Researcher: Which surface does the binder cover? The target is a helix-turn-helix protein from Actinomycetes, possibly one domain of it: MPPKKLPDQRTRVRRLKTPEVSELTGIPQSTLRWWRHEDRGPESYVLEGSVVYDEDKVLAWVDAQKAASVRGGVR
The binder is an antibody Fv, starting as: VH: QVQLVQSGAEVKKPGSSVKVSCKASGGTFSLYGISWVRQAPGQGLEWMGGIILRWGTINYAQKFQGRVTITADESTSTAYMELSSLRSEDTAVYYCARGPLLHPYLFGIWGQGTMVTVSS VL: DIQMTQSPSTLSASVGDRVTITCRASRDISDYLAWYQQKPGKAPKLLIYLASYLQSGVPSRFSGSGSGTEFTLTISSLQPDDFATYYCQQYDPNPPATFGGGTKVEIK

This is the structural model for those sequences.
Amino acid sequence: MPPKKLPDQRTRVRRLKTPEVSELTGIPQSTLRWWRHEDRGPESYVLEGSVVYDEDKVLAWVDAQKAASVRGGVR
Amino acid sequence: QVQLVQSGAEVKKPGSSVKVSCKASGGTFSLYGISWVRQAPGQGLEWMGGIILRWGTINYAQKFQGRVTITADESTSTAYMELSSLRSEDTAVYYCARGPLLHPYLFGIWGQGTMVTVSS
Amino acid sequence: DIQMTQSPSTLSASVGDRVTITCRASRDISDYLAWYQQKPGKAPKLLIYLASYLQSGVPSRFSGSGSGTEFTLTISSLQPDDFATYYCQQYDPNPPATFGGGTKVEIK
């Protein structure tokens, strides 16, 4: 769905490079690069010759990992 | 660069409480886990508890349950640890430490430590 | 709670020596094992995570190995900056986090 209003530059999605994603998630950089090669893991793309991740997409992916792993826990 | 800066040293009497602050700079506080780890003089490291704001999770080590309270203020990027009913055995350096969301107890960044001395 | 047993408690070594420190978990922790270095008066510094991955900025003379219950930290050629106390730690998502008792590496 297209946005209903023009985005403010101050609300632009923060872009992370692979080392920053590794720091945020705890996943090794080599694993993140391997997952991208296999077309899996957090969503990534190329911007100006560099692999980048949108922070909100990385966080959504992290939330999904936690949700998928929940067993028998708090209700 | 992300840093965790803790409040200064404290000297306390037995039976009182202490509240140590841990301010994160250079990063988004709510996207990580913050834990408190203490070290008595000449001793090893002991995890006390931790908080993850994104998921609303607070956990305490059983040894400190009932005496420790961990809170955070997202607007100031500051976590707090309060330890009550202090005794001489609580004399230690108290560290805050930051871990990633999927591994909140993997401590990649540590505060400088806060010495708390409990003496009569 | 997962008990972490670290050995030796103290180790005397010379610059250039190969140093090996071992850590045993009381139950299987897969590869969720970290190694920290601590110098007197300083906070611990993360060296190794997932048993074998070097944290950014850590010299390649440090390496880690193991999985399950048995783990090692190796310093291939000890440098003057490496005289410190080393701790292993399991970081299973289920609390509590627990540390080994530490290994003090001293100048011989």

Modeller: It covers a helix and loop around target residues E23 to P28, plus a second helix running from L59 to K66. Numbering is sequential along each chain. All structures and outcomes here are computed, and none is confirmed by experiment.

Researcher: The first step combines heavy-chain Y32G/R54V/W55L with light-chain Y53V. What happens?

Modeller: In that order, the old residues touch target L24; L59 and D63; V62, D63 and K66; and P28. The modelled interaction gets much weaker, with no reliable pose. Shrinking four contact residues probably removes too much surface.

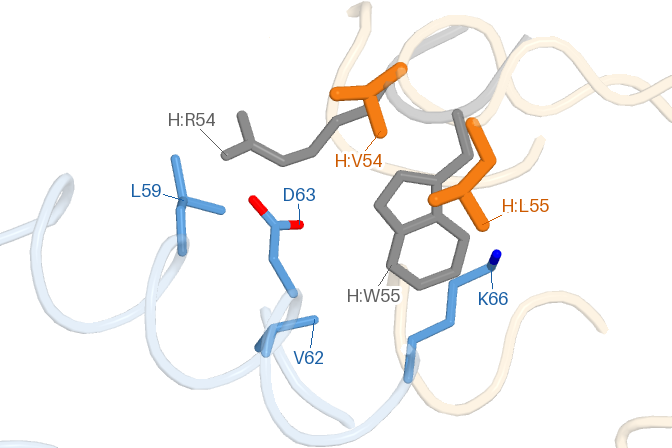
Heavy-chain W55L/R54V overlaid on the parent pose near target L59, V62, D63 and K66, with old side chains gray, new ones orange and target residues blue. Here and below, any dashes link polar atoms that lie close in one sampled model; the discussion ignores those that don't recur across predictions.

Researcher: What about heavy-chain R54Y with light-chain P95S?

Modeller: R54 lies against target L59 and forms a salt bridge with D63, while P95 has no lasting contact. The variant is superior by the score and becomes the parent sequence. Y54 rests on both target residues and hydrogen-bonds to D63, though heavy-chain W55 loses its own bond there. S95 stays off the target, so the likelier cause is tyrosine's pairing of a broad ring with a hydroxyl.

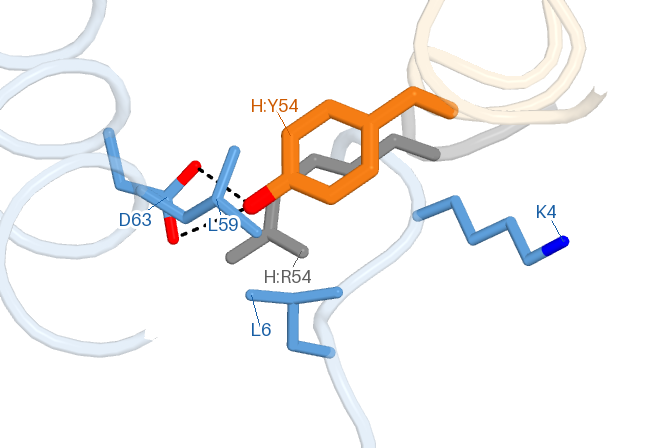
Heavy-chain R54Y beside target L59 and D63.

Researcher: And heavy-chain L101F/L102N?

Modeller: L101 touches target L24 and V62, with a backbone hydrogen bond to L24, and L102 meets T25, W61 and V62. The result is far inferior by the score, and the pose is uncertain. Phenylalanine may crowd this greasy patch, or asparagine may be too polar for it.

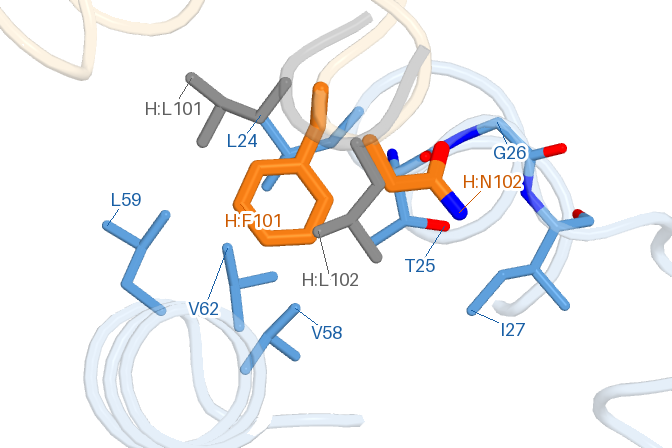
Heavy-chain L101F/L102N overlaid on the parent pose near target L24, T25 and V62.

Researcher: How does heavy-chain Y54I fare with light-chain L50M?

Modeller: Y54 holds target L59 and D63, and L50 leans on P28. The modelled interaction gets far weaker, leaving no trustworthy pose. Isoleucine cannot hydrogen-bond to D63, which may matter, though the methionine could contribute.

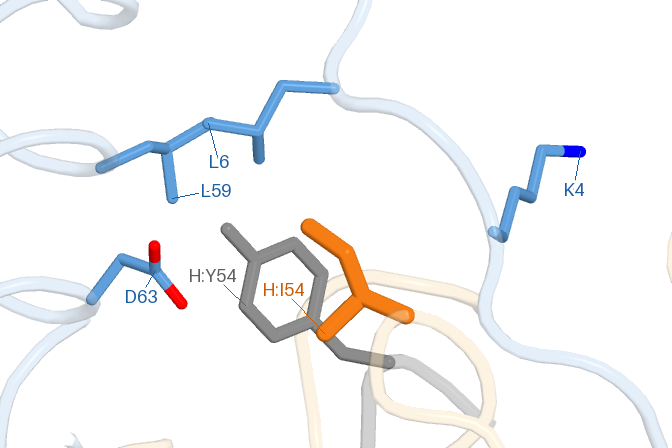
Heavy-chain Y54I near target L59 and D63.

Researcher: What does heavy-chain G56S/R98K do?

Modeller: G56 has no regular contact, and R98 forms a salt bridge with target E23. The score is essentially unchanged, so the parent sequence stays. K98 only grazes E23 and heavy-chain Y32 leaves target L24, but heavy-chain L102 gains a backbone bond to target T25. These shifts may offset one another.

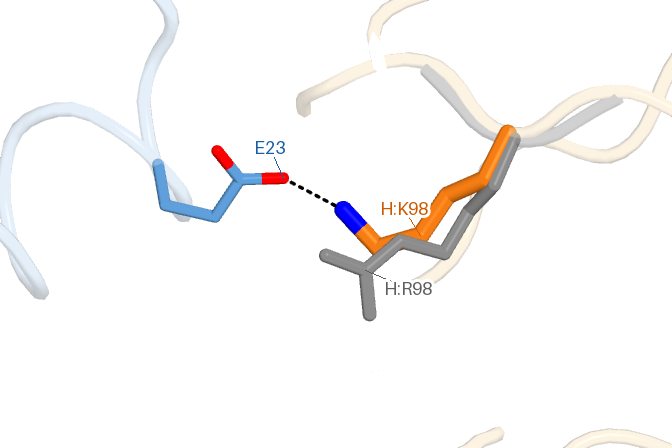
Heavy-chain R98K beside target E23.

Researcher: Take heavy-chain S30R/Y32A/L101P with light-chain Y53F.

Modeller: S30 brushes target K4, Y32 covers E23 and L24, L101 meets L24 and V62, and Y53 touches P28. This is much inferior by the score, with no dependable pose. Alanine removes a ring, and proline could disturb the backbone pairing with L24, but neither is tested alone.

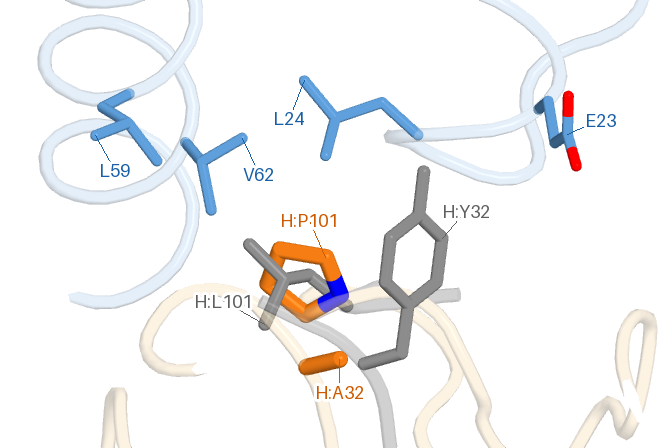
Heavy-chain L101P/Y32A near target E23, L24 and V62.

Researcher: And heavy-chain S30P/L31Q/P100L/L101F?

Modeller: S30 skims target K4, L31 sits on L24 and L59, P100 on T25 and G26, and L101 on L24 and V62. The modelled interaction gets much weaker and the pose is unresolved. A polar group against two leucines is one possible cause, and a reshaped CDR-H3 loop is another.

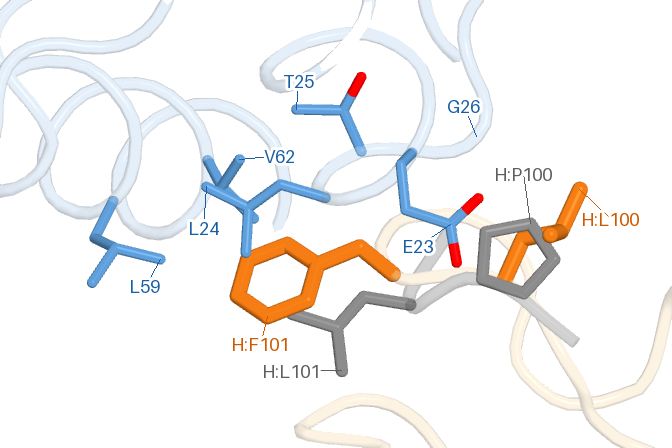
Heavy-chain L101F/P100L near target L24, T25, G26 and V62.

Researcher: What comes of heavy-chain L31F/W55R?

Modeller: L31 contacts target L24 and L59, and W55 spans V62 and K66. The pair proves far inferior by the score, without a credible pose. Arginine would put positive charge by K66, which may outweigh whatever phenylalanine does.

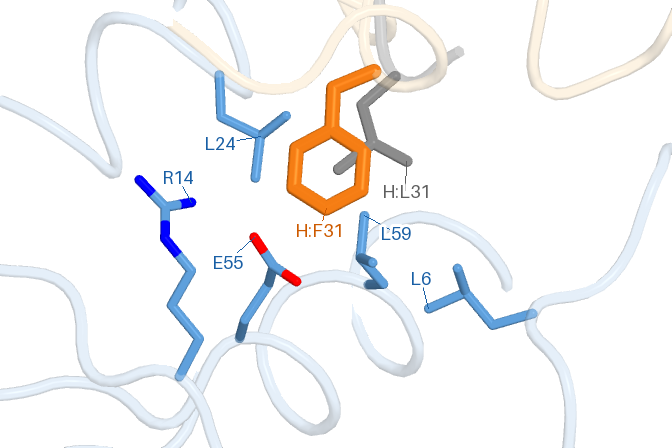
Heavy-chain L31F overlaid on the parent pose near target L24, E55 and L59.

Researcher: How about heavy-chain S30F/Y54E?

Modeller: S30 hardly reaches target K4, while Y54 covers L59 and bonds to D63. The modelled interaction gets weaker. F30 finds no stable partner, and E54 places negative charge near D63, suggesting repulsion. Heavy-chain W55 also loses target V62, and heavy-chain L102 loses W61 while gaining the T25 backbone bond.

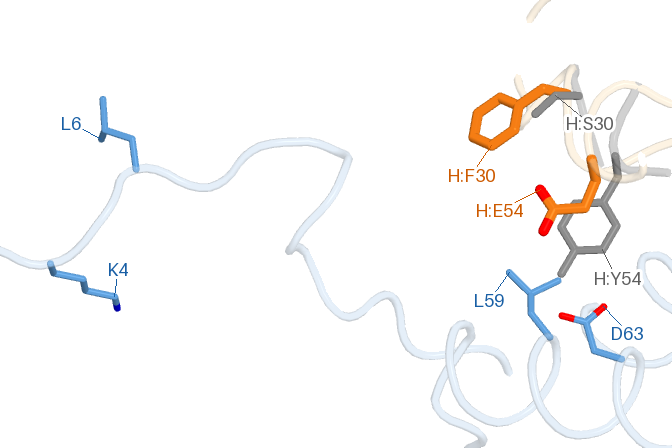
Heavy-chain Y54E/S30F near target K4, L59 and D63.

Researcher: And heavy-chain S30G/Y54E?

Modeller: The same contacts with target K4, L59 and D63 are at stake. Here the modelled interaction gets far weaker. Neither new residue holds the target, and heavy-chain L102 again trades W61 for the T25 bond. Losing tyrosine plausibly hurts both variants, but the contacts don't clearly explain why glycine at 30 does worse.

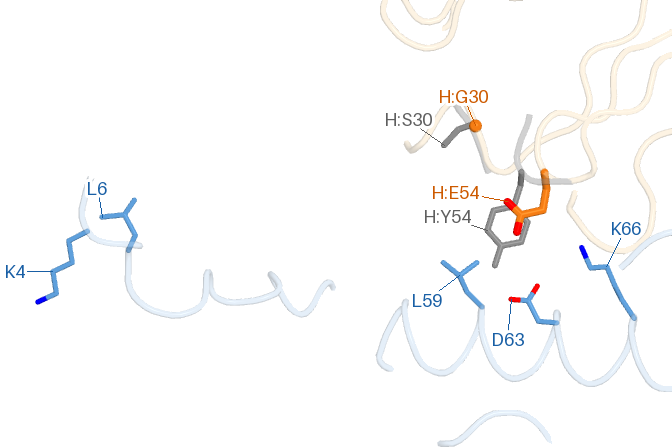
Heavy-chain Y54E/S30G near target K4, L59 and D63.

Researcher: What happens with heavy-chain L31I/L102F?

Modeller: L31 lies on target L24 and L59, and L102 on T25, W61 and V62. By the score, this is greatly inferior. Yet I31 keeps both partners, while F102 adds target I27, V74 and a backbone bond to T25. The contacts don't account for the drop: touching more residues need not mean fitting better.

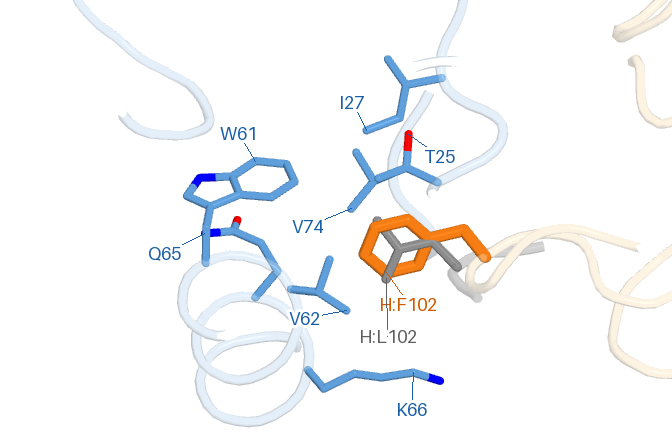
Heavy-chain L102F among target T25, I27, W61, V62 and V74.

Researcher: And heavy-chain W55L/L102H?

Modeller: W55 covers target V62 and K66, and L102 nestles against T25, W61 and V62. The modelled interaction gets much weaker, and no convincing pose emerges. A smaller side chain at 55 and a more polar one at 102 may both erode the nonpolar contact around V62.

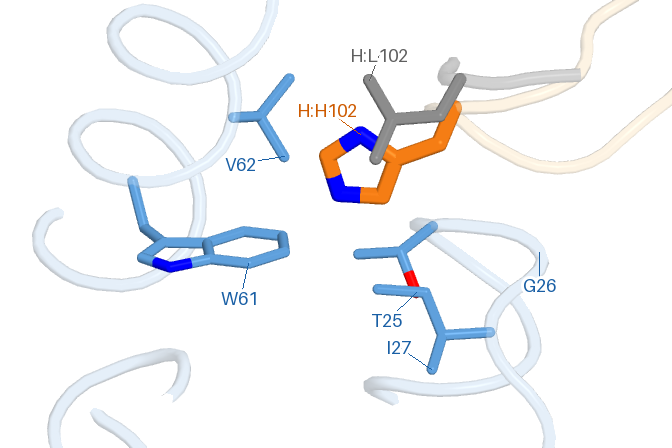
Heavy-chain L102H overlaid on the parent pose near target T25, W61 and V62.

Researcher: Where does heavy-chain L53Y/P100R lead?

Modeller: L53 has no consistent contact, and P100 rests on target T25 and G26. The variant comes out inferior by the score. Y53 stays unengaged, while R100 keeps G26 and gains a salt bridge and a hydrogen bond with E23. Light-chain Q55 also bonds to E23, and heavy-chain L102 swaps W61 for the T25 bond. Proline's hold on the loop shape may be worth more than these polar gains.

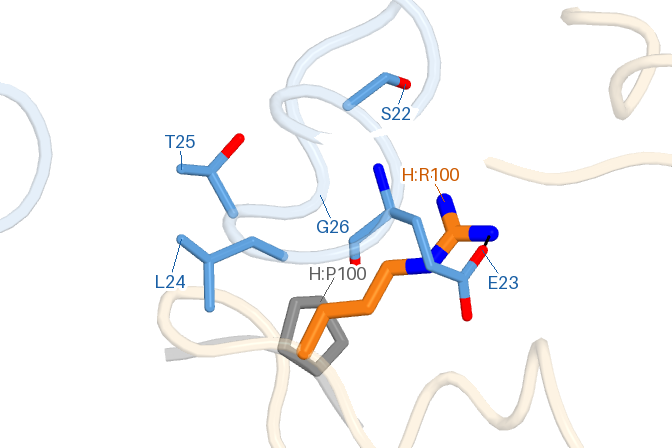
Heavy-chain P100R near target E23, T25 and G26.

Researcher: What about heavy-chain I52T/H103Y?

Modeller: I52 makes no lasting contact, and H103 lies over target G26. The modelled interaction gets stronger, and both changes enter the parent sequence. T52 remains off the target and Y103 still covers G26. A larger ring may suit the backbone that glycine leaves exposed, but the unchanged contacts cannot settle the cause.

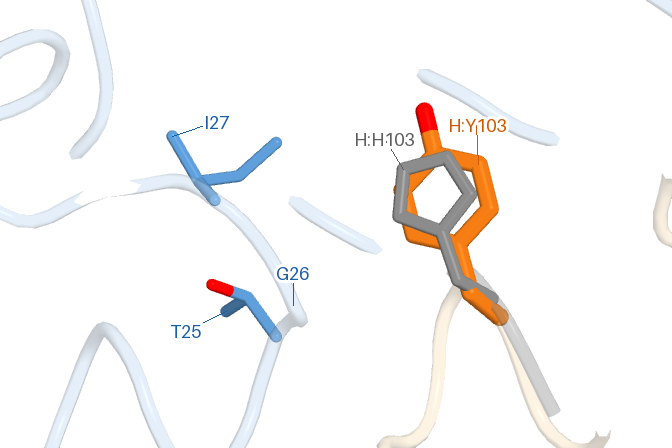
Heavy-chain H103Y beside target G26.

Researcher: Take heavy-chain T28Q/L31F/P100L with light-chain D92Y.

Modeller: T28 grazes target R14 and E55, L31 meets L24 and L59, P100 meets T25 and G26, and D92 has no steady partner. The outcome is far inferior by the score, with the pose in doubt. Losing the proline may again matter, though four changes obscure the cause.

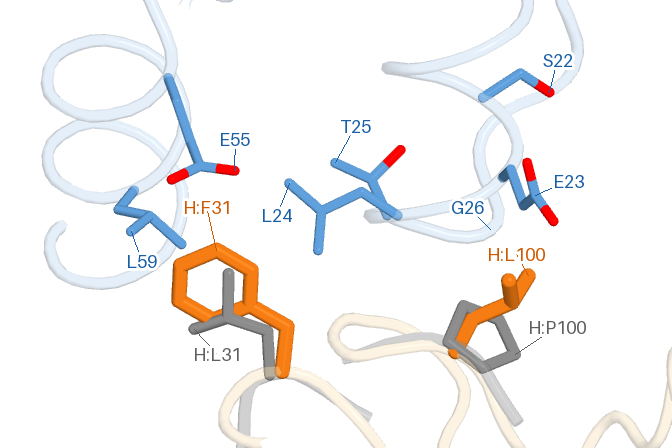
Heavy-chain P100L/L31F overlaid on the parent pose near target L24, T25, G26 and L59.

Researcher: And heavy-chain L31V with light-chain L50E?

Modeller: L31 touches target L24 and L59, and L50 touches P28. The modelled interaction gets much weaker. Those contacts persist, and heavy-chain L102 gains the T25 bond, so they explain little. Valine may fill its space less well, or glutamate may be costly against a nonpolar proline.

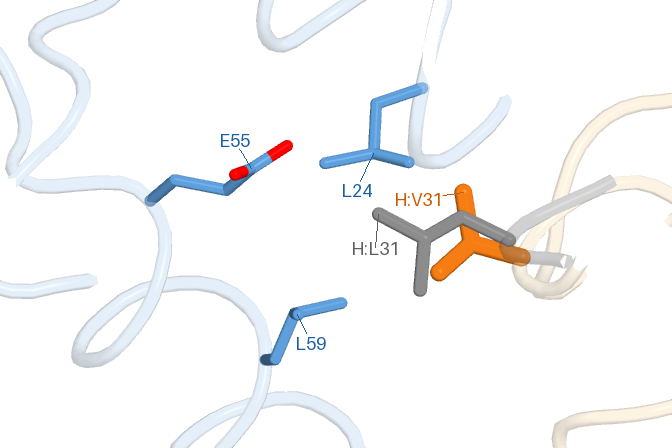
Heavy-chain L31V near target L24 and L59.

Researcher: How does heavy-chain W55D/P100Q/L102S fare with light-chain N94R?

Modeller: W55 covers target V62 and K66; P100 covers T25 and G26; L102 meets T25, I27, W61 and V62; and N94 touches V74. The variant is much inferior by the score and lacks a reliable pose. Three nonpolar contacts turn polar at once, probably a poor match for this surface.

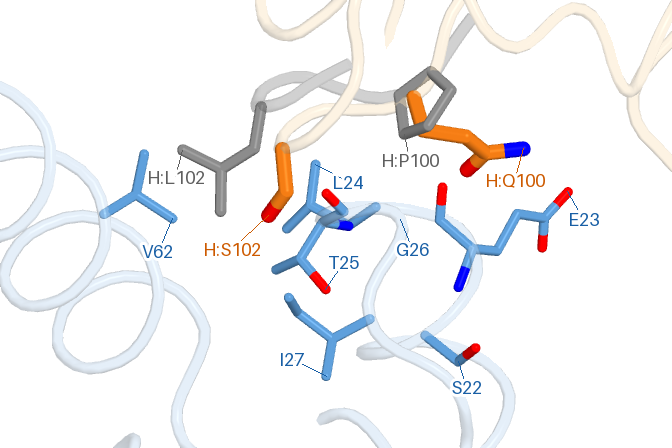
Heavy-chain L102S/P100Q overlaid on the parent pose near target T25, G26, I27 and V62.

Researcher: What about heavy-chain L31Y/G33A/G108R with light-chain Y91F?

Modeller: Only L31 has steady contacts, with target L24 and L59. The modelled interaction gets stronger, and all four changes are kept. Y31 retains both leucines and reaches E55. R108 hydrogen-bonds to target S22, including its backbone, and forms a salt bridge with E23. Heavy-chain L101 rests on target L24, and L102 gains the T25 bond. A33 and F91 stay off the target, so Y31 and R108 are the likeliest contributors, though neither is isolated.

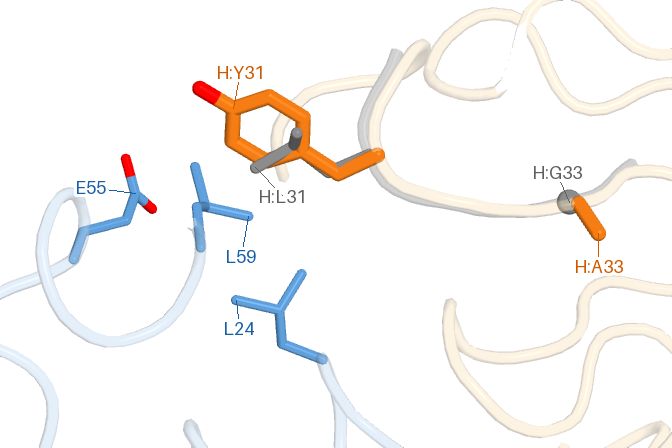
Heavy-chain L31Y/G33A near target L24, E55 and L59.

Researcher: Which design is best overall?

Modeller: That one, carrying heavy-chain L31Y/G33A/I52T/R54Y/H103Y/G108R and light-chain Y91F/P95S. It is far superior to the start by the score, although its predicted interface is only moderately certain. Its sequence is: VH: QVQLVQSGAEVKKPGSSVKVSCKASGGTFSYYAISWVRQAPGQGLEWMGGITLYWGTINYAQKFQGRVTITADESTSTAYMELSSLRSEDTAVYYCARGPLLYPYLFRIWGQGTMVTVSS VL: DIQMTQSPSTLSASVGDRVTITCRASRDISDYLAWYQQKPGKAPKLLIYLASYLQSGVPSRFSGSGSGTEFTLTISSLQPDDFATYYCQQFDPNSPATFGGGTKVEIK

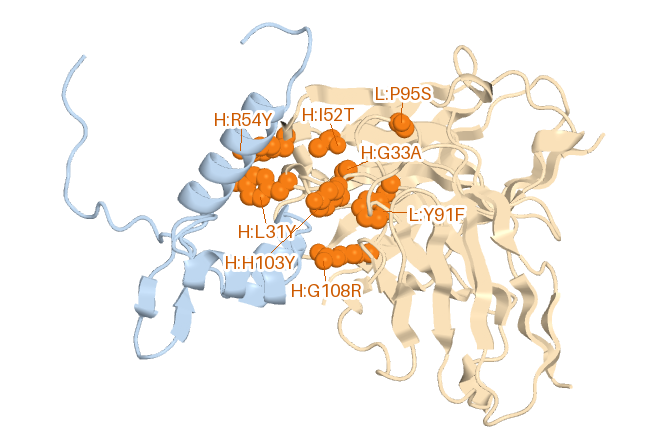
The whole final complex, with the target pale blue, the binder pale orange and side chains that differ from the start as orange spheres.

Researcher: So what does this target want from a binder?

Modeller: The predictions favor a nonpolar core with polar partners at its edge. Heavy-chain P100, L101 and L102 cover target L24 to I27, W61 and V62, with the leucines bonding to the target's backbone. Around them, heavy-chain Y31 and Y32 cover target L24, W55 spans V62 and K66, and Y103 lies over G26. Light-chain Y49, L50 and Y53 surround target P28. At the acidic edges, the favored heavy-chain partners are tyrosine at 54 for target D63, and arginines at 98 and 108 for E23, though lysine appears tolerable at 98.

The predictions argue against negative charge near target D63, polar replacements in the core, and stripping out the aromatic contacts. Every variant replacing heavy-chain W55, P100, L101 or L102 does worse, even those that add contacts. Because every step combines changes, these single-position preferences remain inferences.